Reading mutations in a minibinder for the copper chaperone PCu(A)C

We start with a 65-residue minibinder that has no reliably predicted position on its target. That target is the copper chaperone PCu(A)C from an unclassified Leucobacter, possibly just one domain of it.

The target sequence: MLHLEHGWVRAGRDDVTGFFGTLHNSSGLEITVRGGRSPAANAVELHDIIQQHDGRKQMTQLANGITIPAQGSITLAPGGLHGMLIGLDHRLNDGERVQIALETNTAHVELTLTARRRPPTTSL

The starting binder: MKNFKLKKSPEAIRNSKDPEYYEAAFDEVVDLQDEVLAAGDPDFNDLLDELFDLFFFIWENYFRQ

Here is the predicted structure of the unmutated complex.
């Protein structure tokens, strides 16, 4: 039982964009999210930004996905762990609704996110 | 809060073919993006938009390989 709190997709981009928010796992079992699908894009991937030993940052795709503990949460944010929509079929307008199906080790989780230029503002 | 500025110009980033320059630019873009987001100051909304665009540009042209 995953739900995305404060979910959004970065509007105003062609081809590649990100999606963000906080995934809450309200179940008693660990859930692993491996990626997803969207009718709006060719691919849905999970990426992270990892600081290397020399202090440089590197973005990498998490091919094995992310694991959310039972009763836990994980935050997808532009400067860290985040979702990617690759091969958008059109430029996303501000306010547009985007469907994303996350593929997990238990079930597909359907999300509807709103395209925005900036994160939802009320509690940063 | 007062003077957020990207030291590497967006044009220089978009035109570079040097991997070391891309890595340095990515560090600056990510760090500045985090600071501007935390400040929440609308005066820097245009900068934030550019930082997001550069973030994805660097990924597509450097890290995606």
């Amino acid at each position: 039982m995953l739900h995305l709190e404060h979910g959004w997709v970065r509007a105003g981009r062609d081809d590649v964009t990100g999606f963000f928010g906080t995934l809450h796992n309200s179940s008693g079992l660990e859930i692993t999210v491996r990626g997803g699908r969207s009718p709006a894009a060719n691919a849905v991937e999970l990426h992270d930004i990892i600081q290397q030993h020399d202090g440089r940052k590197q973005m990498t795709q998490l091919a094995n996905g992310i694991t959310i503990p039972a009763q836990g949460s994980i935050t997808l944010a532009p400067g860290g762990l985040h979702g990617m929509l690759i091969g958008l079929d059109h430029r996303l307008n501000d306010g547009e609704r985007v469907q994303i199906a996350l593929e997990t080790n238990t079930a597909h989780v359907e999300l509807t996110l709103t395209a925005r230029r900036r994160p939802p503002t009320t509690s940063l | 809060m007062k003077n957020f500025k990207l030291k590497k110009s967006p044009e220089a980033i978009r035109n570079s073919k040097d991997p070391e320059y891309y890595e340095a630019a990515f560090d600056e873009v990510v760090d500045l993006q985090d600071e501007v987001l935390a400040a929440g100051d609308p005066d820097f909304n245009d900068l934030l938009d550019e930082l997001f665009d550069l973030f994805f540009f660097i990924w597509e042209n450097y890290f995606r390989q």

All structures and effects described here come from a structural model and remain unverified by experiment. Each variant is made from the best design so far, the parent, and compared with it.

D34H replaces an aspartate in the binder's second helix, whose contacts are unknown while the pose is uncertain. This variant is predicted to bind more strongly, and it becomes the parent. H34 makes no consistent contact with the target, so direct interactions do not explain the gain.

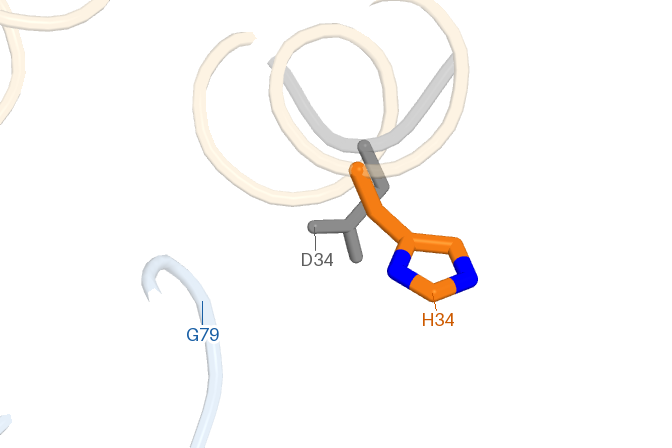
D34H near target G79, with the old side chain in gray, the new one in orange and the target in blue. Dashes in these pictures mark polar contacts in a single prediction; the text follows the consensus of the predictions, so the two can differ.

F26S, in the same helix, removes a ring that lies against target I49, K57 and Q58. Modelled engagement with the target fades, and the parent stays. The binder no longer settles into a clear pose, perhaps because serine is too small and polar to cover this surface.

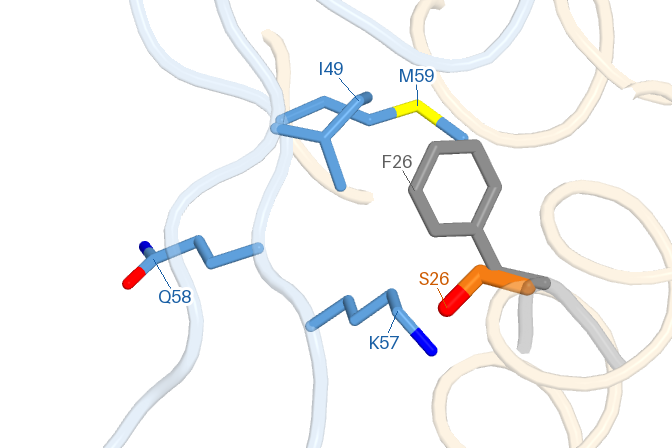
F26S with target I49, K57, Q58 and M59.

F56L alters a third-helix residue that rests on target R13, T17, G18 and M84. This binder is expected to bind far less avidly than the parent. Its placement becomes uncertain. Leucine is also hydrophobic, so the site seems to need the size or flat shape of a ring as well.

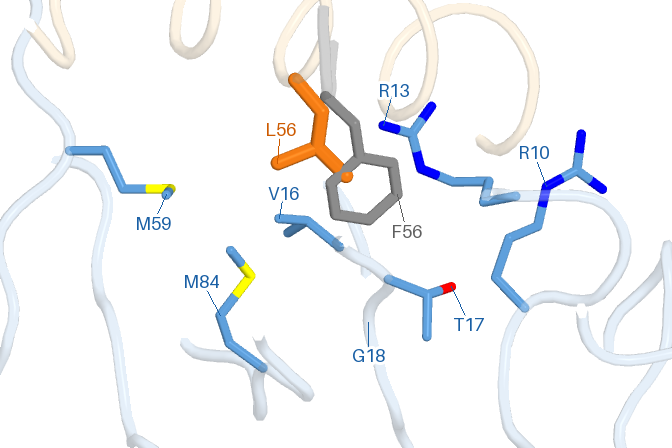
F56L with target R13, V16, T17, G18 and M84.

E60K reverses a charge in the third helix. The glutamate forms a salt bridge with target R13 but also sits near the like charge of target D15. The mutation is a large predicted improvement and is carried forward. K60 pairs with D15, probably turning a repulsion into an attraction. Elsewhere, binder D46 gains a salt bridge to target R117, and binder N45 a hydrogen bond to target R118.

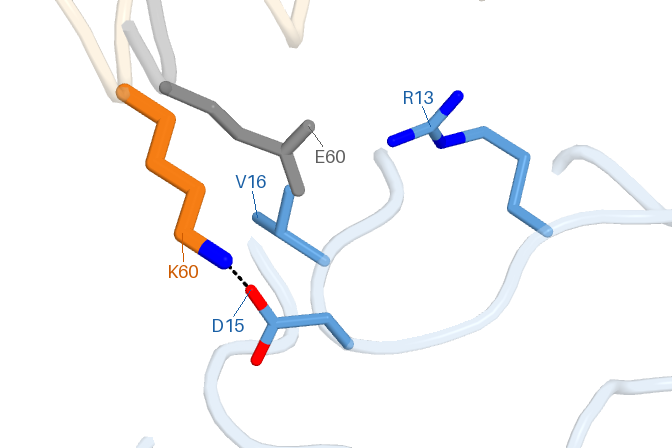
E60K with target R13, D15 and V16.

L37W enlarges a second-helix leucine that touches target P78 and P119. It makes predicted binding much weaker. Tryptophan keeps both prolines and reaches target A77, while the binder's bridge to target R117 disappears. The added contact does not account for the loss, though the bulky ring may disturb how the helix sits.

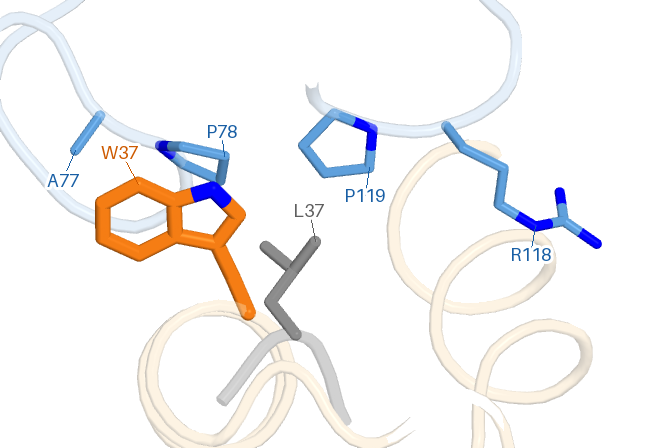
L37W with target A77, P78, R118 and P119.

D27T changes a second-helix aspartate that lies against target R56, forms a salt bridge with it, and hydrogen-bonds to the backbone of target K57. The variant is predicted to bind on par with the parent, which is retained. Threonine gives up R56 but keeps the backbone bond and leans on K57, suggesting that this salt bridge is replaceable.

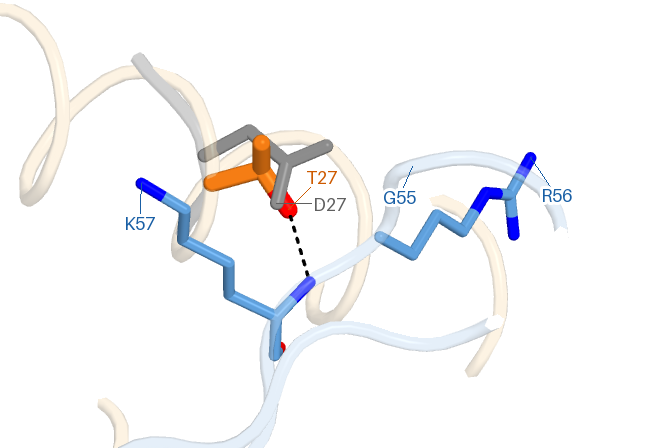
D27T with target G55, R56 and K57.

F56S substitutes a small polar residue for the ring, which in this parent covers target R13, V16, T17, G18 and M84. Computed engagement falls sharply. No dependable pose remains, presumably because serine leaves most of that patch uncovered.

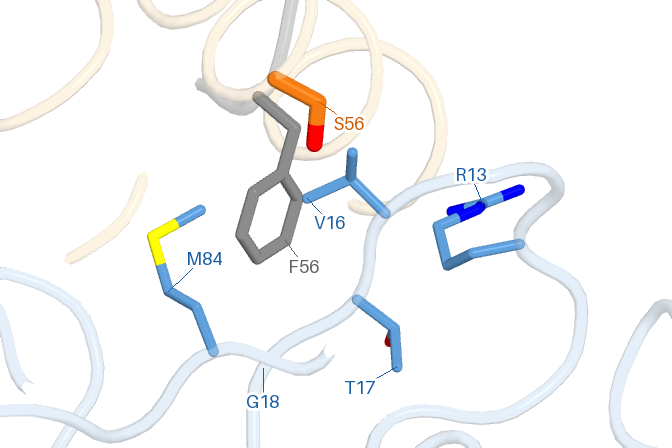
F56S with target R13, V16, T17, G18 and M84.

W59L shrinks a third-helix tryptophan that spans target V16, H47, M59, M84 and I86. This binder is expected to bind far less avidly. Leucine reaches only the target methionines, so the breadth of the indole ring probably matters on this largely hydrophobic surface.

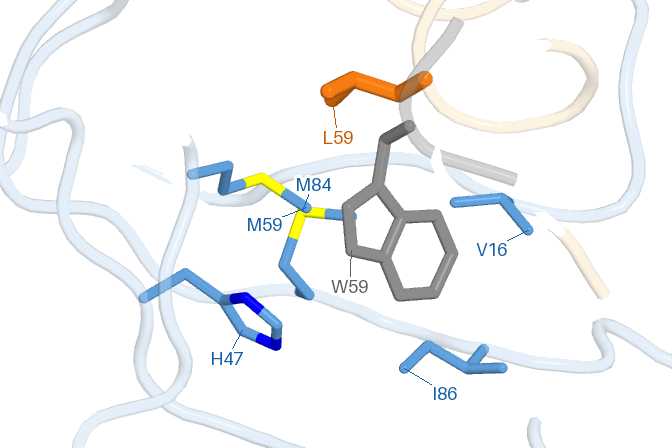
W59L with target V16, H47, M59, M84 and I86.

L48F enlarges a third-helix leucine that rests against target R118. The change is predicted to be neutral and is not kept. Phenylalanine retains R118 and adds target P119, so there appears to be room here but little reward for filling it.

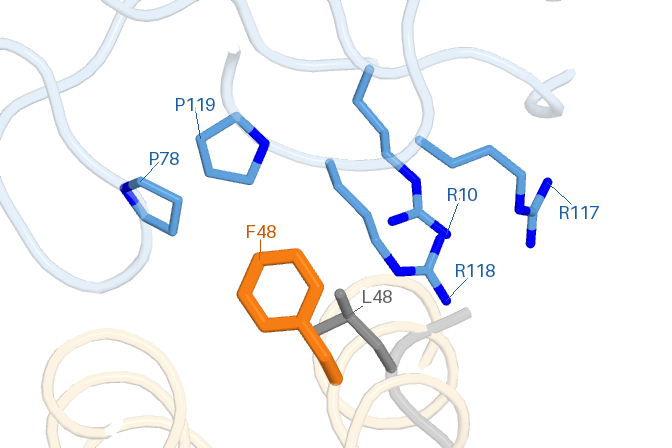
L48F with target R10, P78, R117, R118 and P119.

F56Q puts a flexible amide in place of the ring on target R13, V16, T17, G18 and M84. It makes predicted binding much weaker. The model again cannot place the binder with confidence. Glutamine is longer than serine, but reach evidently does not substitute for a broad nonpolar face.

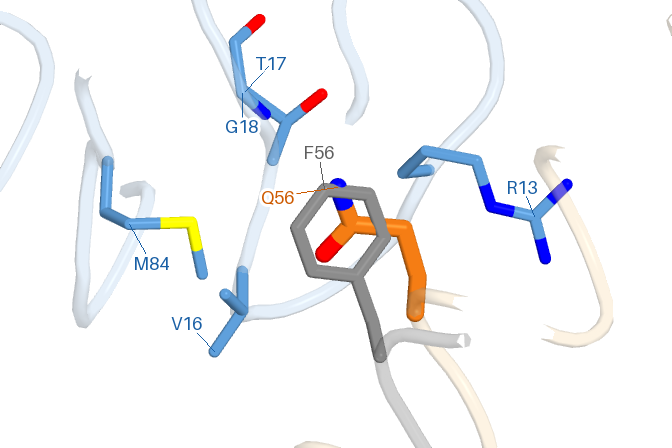
F56Q with target R13, V16, T17, G18 and M84.

F52E introduces a charge in the third helix, where phenylalanine contacts target R10, F20 and P78. The variant is predicted to bind far more weakly. Glutamate forms a salt bridge with R10 but loses F20 and P78, and binder L48 leaves target R118. The ion pair seems a poor exchange for the nonpolar packing.

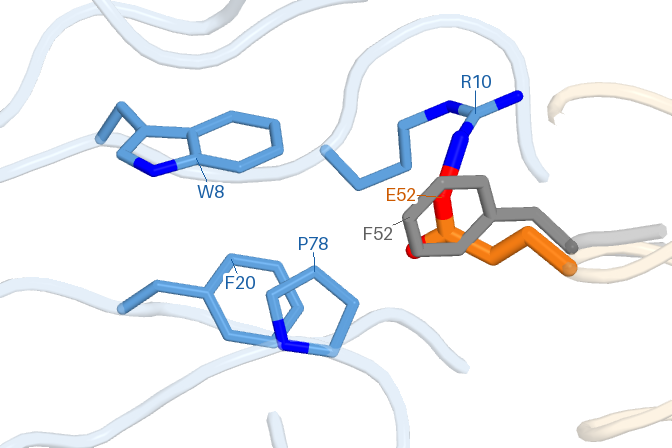
F52E with target W8, R10, F20 and P78.

F52Y adds only a hydroxyl to that same ring among target R10, F20 and P78. Modelled engagement drops steeply. Tyrosine holds R10 and P78 but loses F20, and binder L48 again leaves target R118. Both substitutions put polar atoms into this site and forfeit F20, which suggests a close fit for a nonpolar ring.

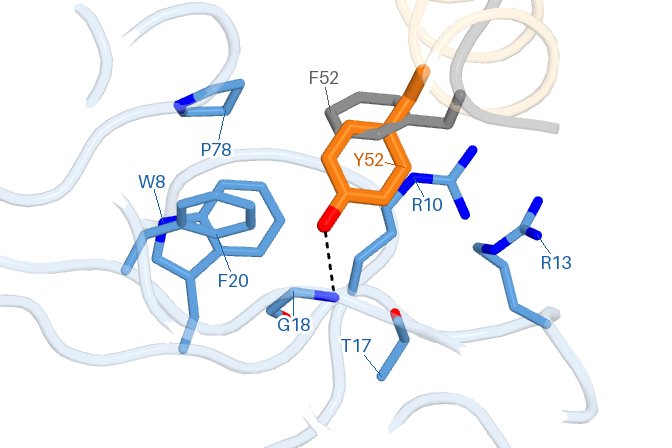
F52Y with target W8, R10, F20 and P78.

D27F replaces the aspartate that pairs with target R56 and bonds to the backbone of target K57. This binder is expected to bind far less avidly. Phenylalanine touches K57 but makes neither polar interaction. Since threonine also loses the salt bridge without apparent cost, the likelier cause is the missing backbone bond, the added bulk, or both.

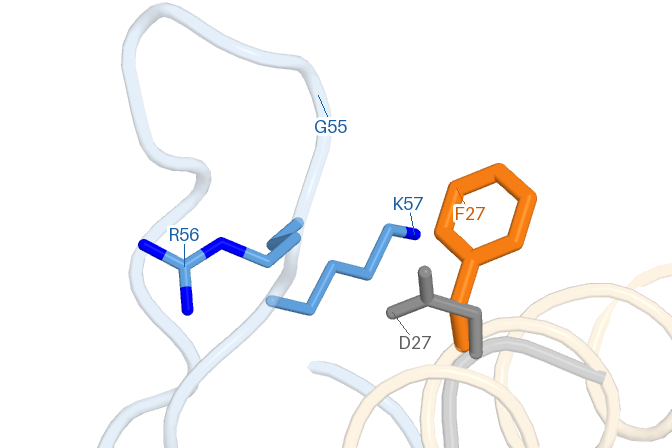
D27F with target G55, R56 and K57.

F56D brings a negative charge to the patch formed by target R13, V16, T17, G18 and M84. It is a large predicted setback. Aspartate pairs with R13 and touches V16 but abandons the rest, and binder F52 loses target F20. As at binder position 52, a salt bridge apparently cannot replace an aromatic face.

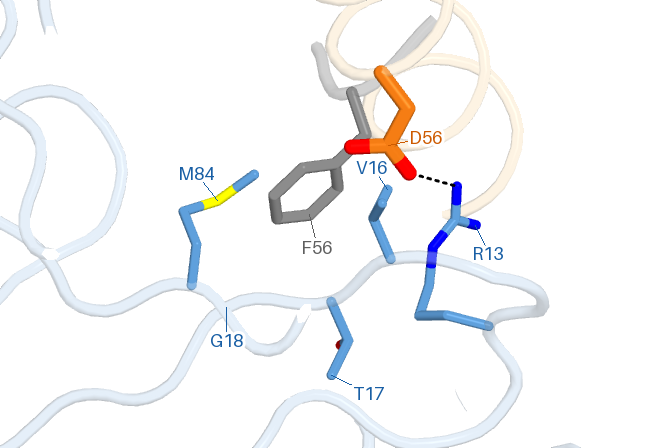
F56D with target R13, V16, T17, G18 and M84.

E23S shortens a second-helix glutamate that lies against target R56. It makes predicted binding stronger, and this variant becomes the parent. Serine only grazes R56, while binder D49 gains a salt bridge to target R118 and binder F55 meets target H82. The local contact does not explain the benefit, but the smaller residue may let the binder seat differently.

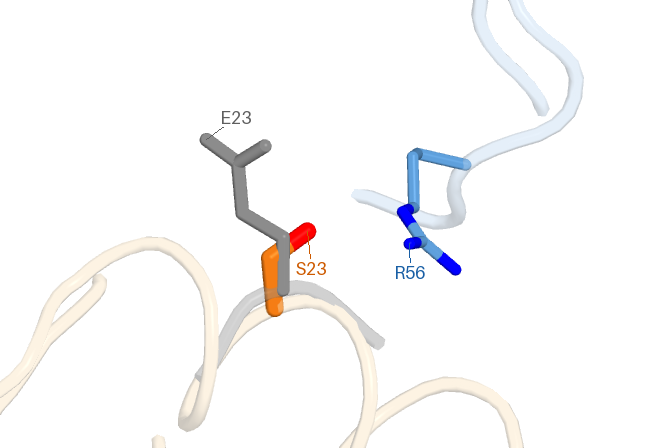
E23S with target R56.

W59M places a flexible hydrophobic chain where the binder's tryptophan covers target V16, H47, M59, M84 and I86. The variant is predicted to bind more weakly. The new side chain keeps V16 and the target methionines but misses H47 and I86. It covers more than leucine does, which may explain its milder penalty, although the parents differ.

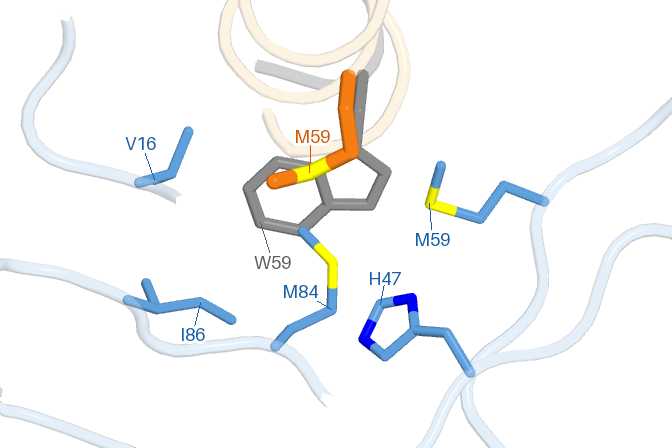
W59M with target V16, H47, M59, M84 and I86.

F63R changes a ring near the binder's C-terminus that sits against target Q58 and M59. Computed engagement fades. Arginine just brushes Q58 and loses the methionine, so nonpolar cover seems useful even at this end of the helix.

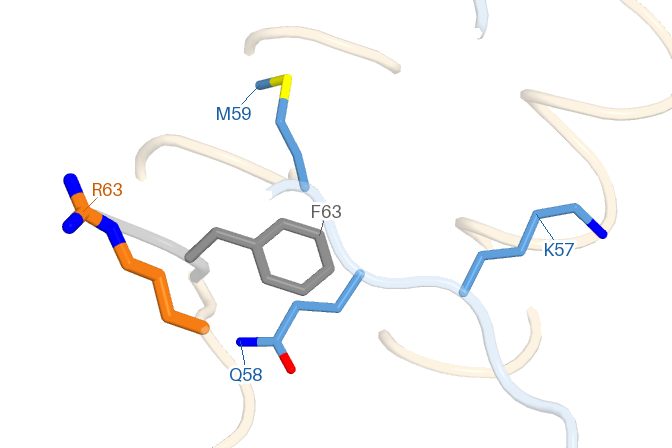
F63R with target K57, Q58 and M59.

F56Y adds a hydroxyl to the ring that now rests on target V16, T17, G18 and M84. This binder is expected to bind less avidly than the parent. Tyrosine keeps V16, T17 and M84, touches target R13 and hydrogen-bonds to the G18 backbone, but binder D49 loses target R118 and binder F55 loses target H82. Keeping the ring probably limits the damage, while accommodating the hydroxyl may shift the helix.

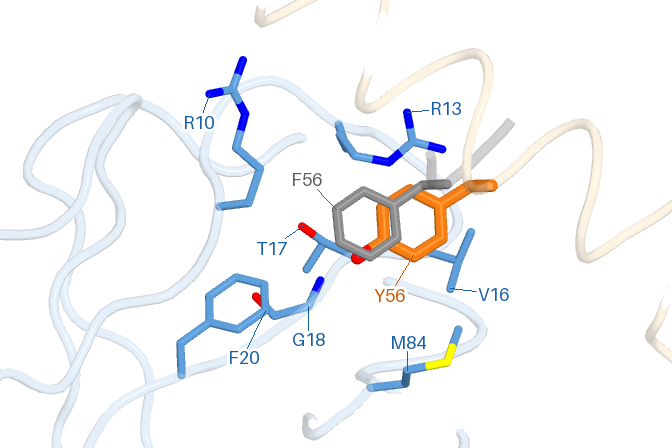
F56Y with target R13, V16, T17, G18 and M84.

The best design overall carries D34H, E60K and E23S. It is predicted to bind far better than the start, and its interface is modelled with confidence.

Its sequence: MKNFKLKKSPEAIRNSKDPEYYSAAFDEVVDLQHEVLAAGDPDFNDLLDELFDLFFFIWKNYFRQ

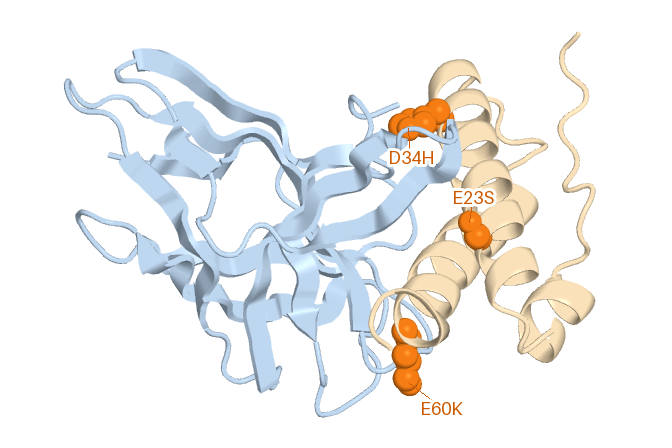
The final complex, with the target in pale blue, the binder in pale orange and the side chains that differ from the start as orange spheres.

For this target, the predictions favor an aromatic core on the binder's third helix. Binder F52 sits among target W8, R10, P78 and P119, binder F56 covers target V16, T17, G18 and M84, and binder W59 spans the patch from target V16 to H47 and I86. Positions 52 and 56 prefer phenylalanine even to tyrosine, and position 59 prefers tryptophan to smaller hydrophobic residues. Binder F26 and F63 extend the nonpolar cover around target M59.

Around that core, the predictions favor lysine at binder position 60, facing target D14 and D15, and a small hydrogen-bonding residue at 27 for the backbone of target K57. They also favor serine over glutamate at 23, and histidine over aspartate at 34, which ends up bonded to the backbone of target G79. Binder D31, D49 and D53 pair with basic target residues, though their contribution is untested. Position 48 accepts leucine or phenylalanine. The changes to avoid, in this model, are bulky rings at 27 and 37, a negative charge at 60, and any trade of the core rings for smaller or polar side chains, even when it buys a salt bridge or hydrogen bond.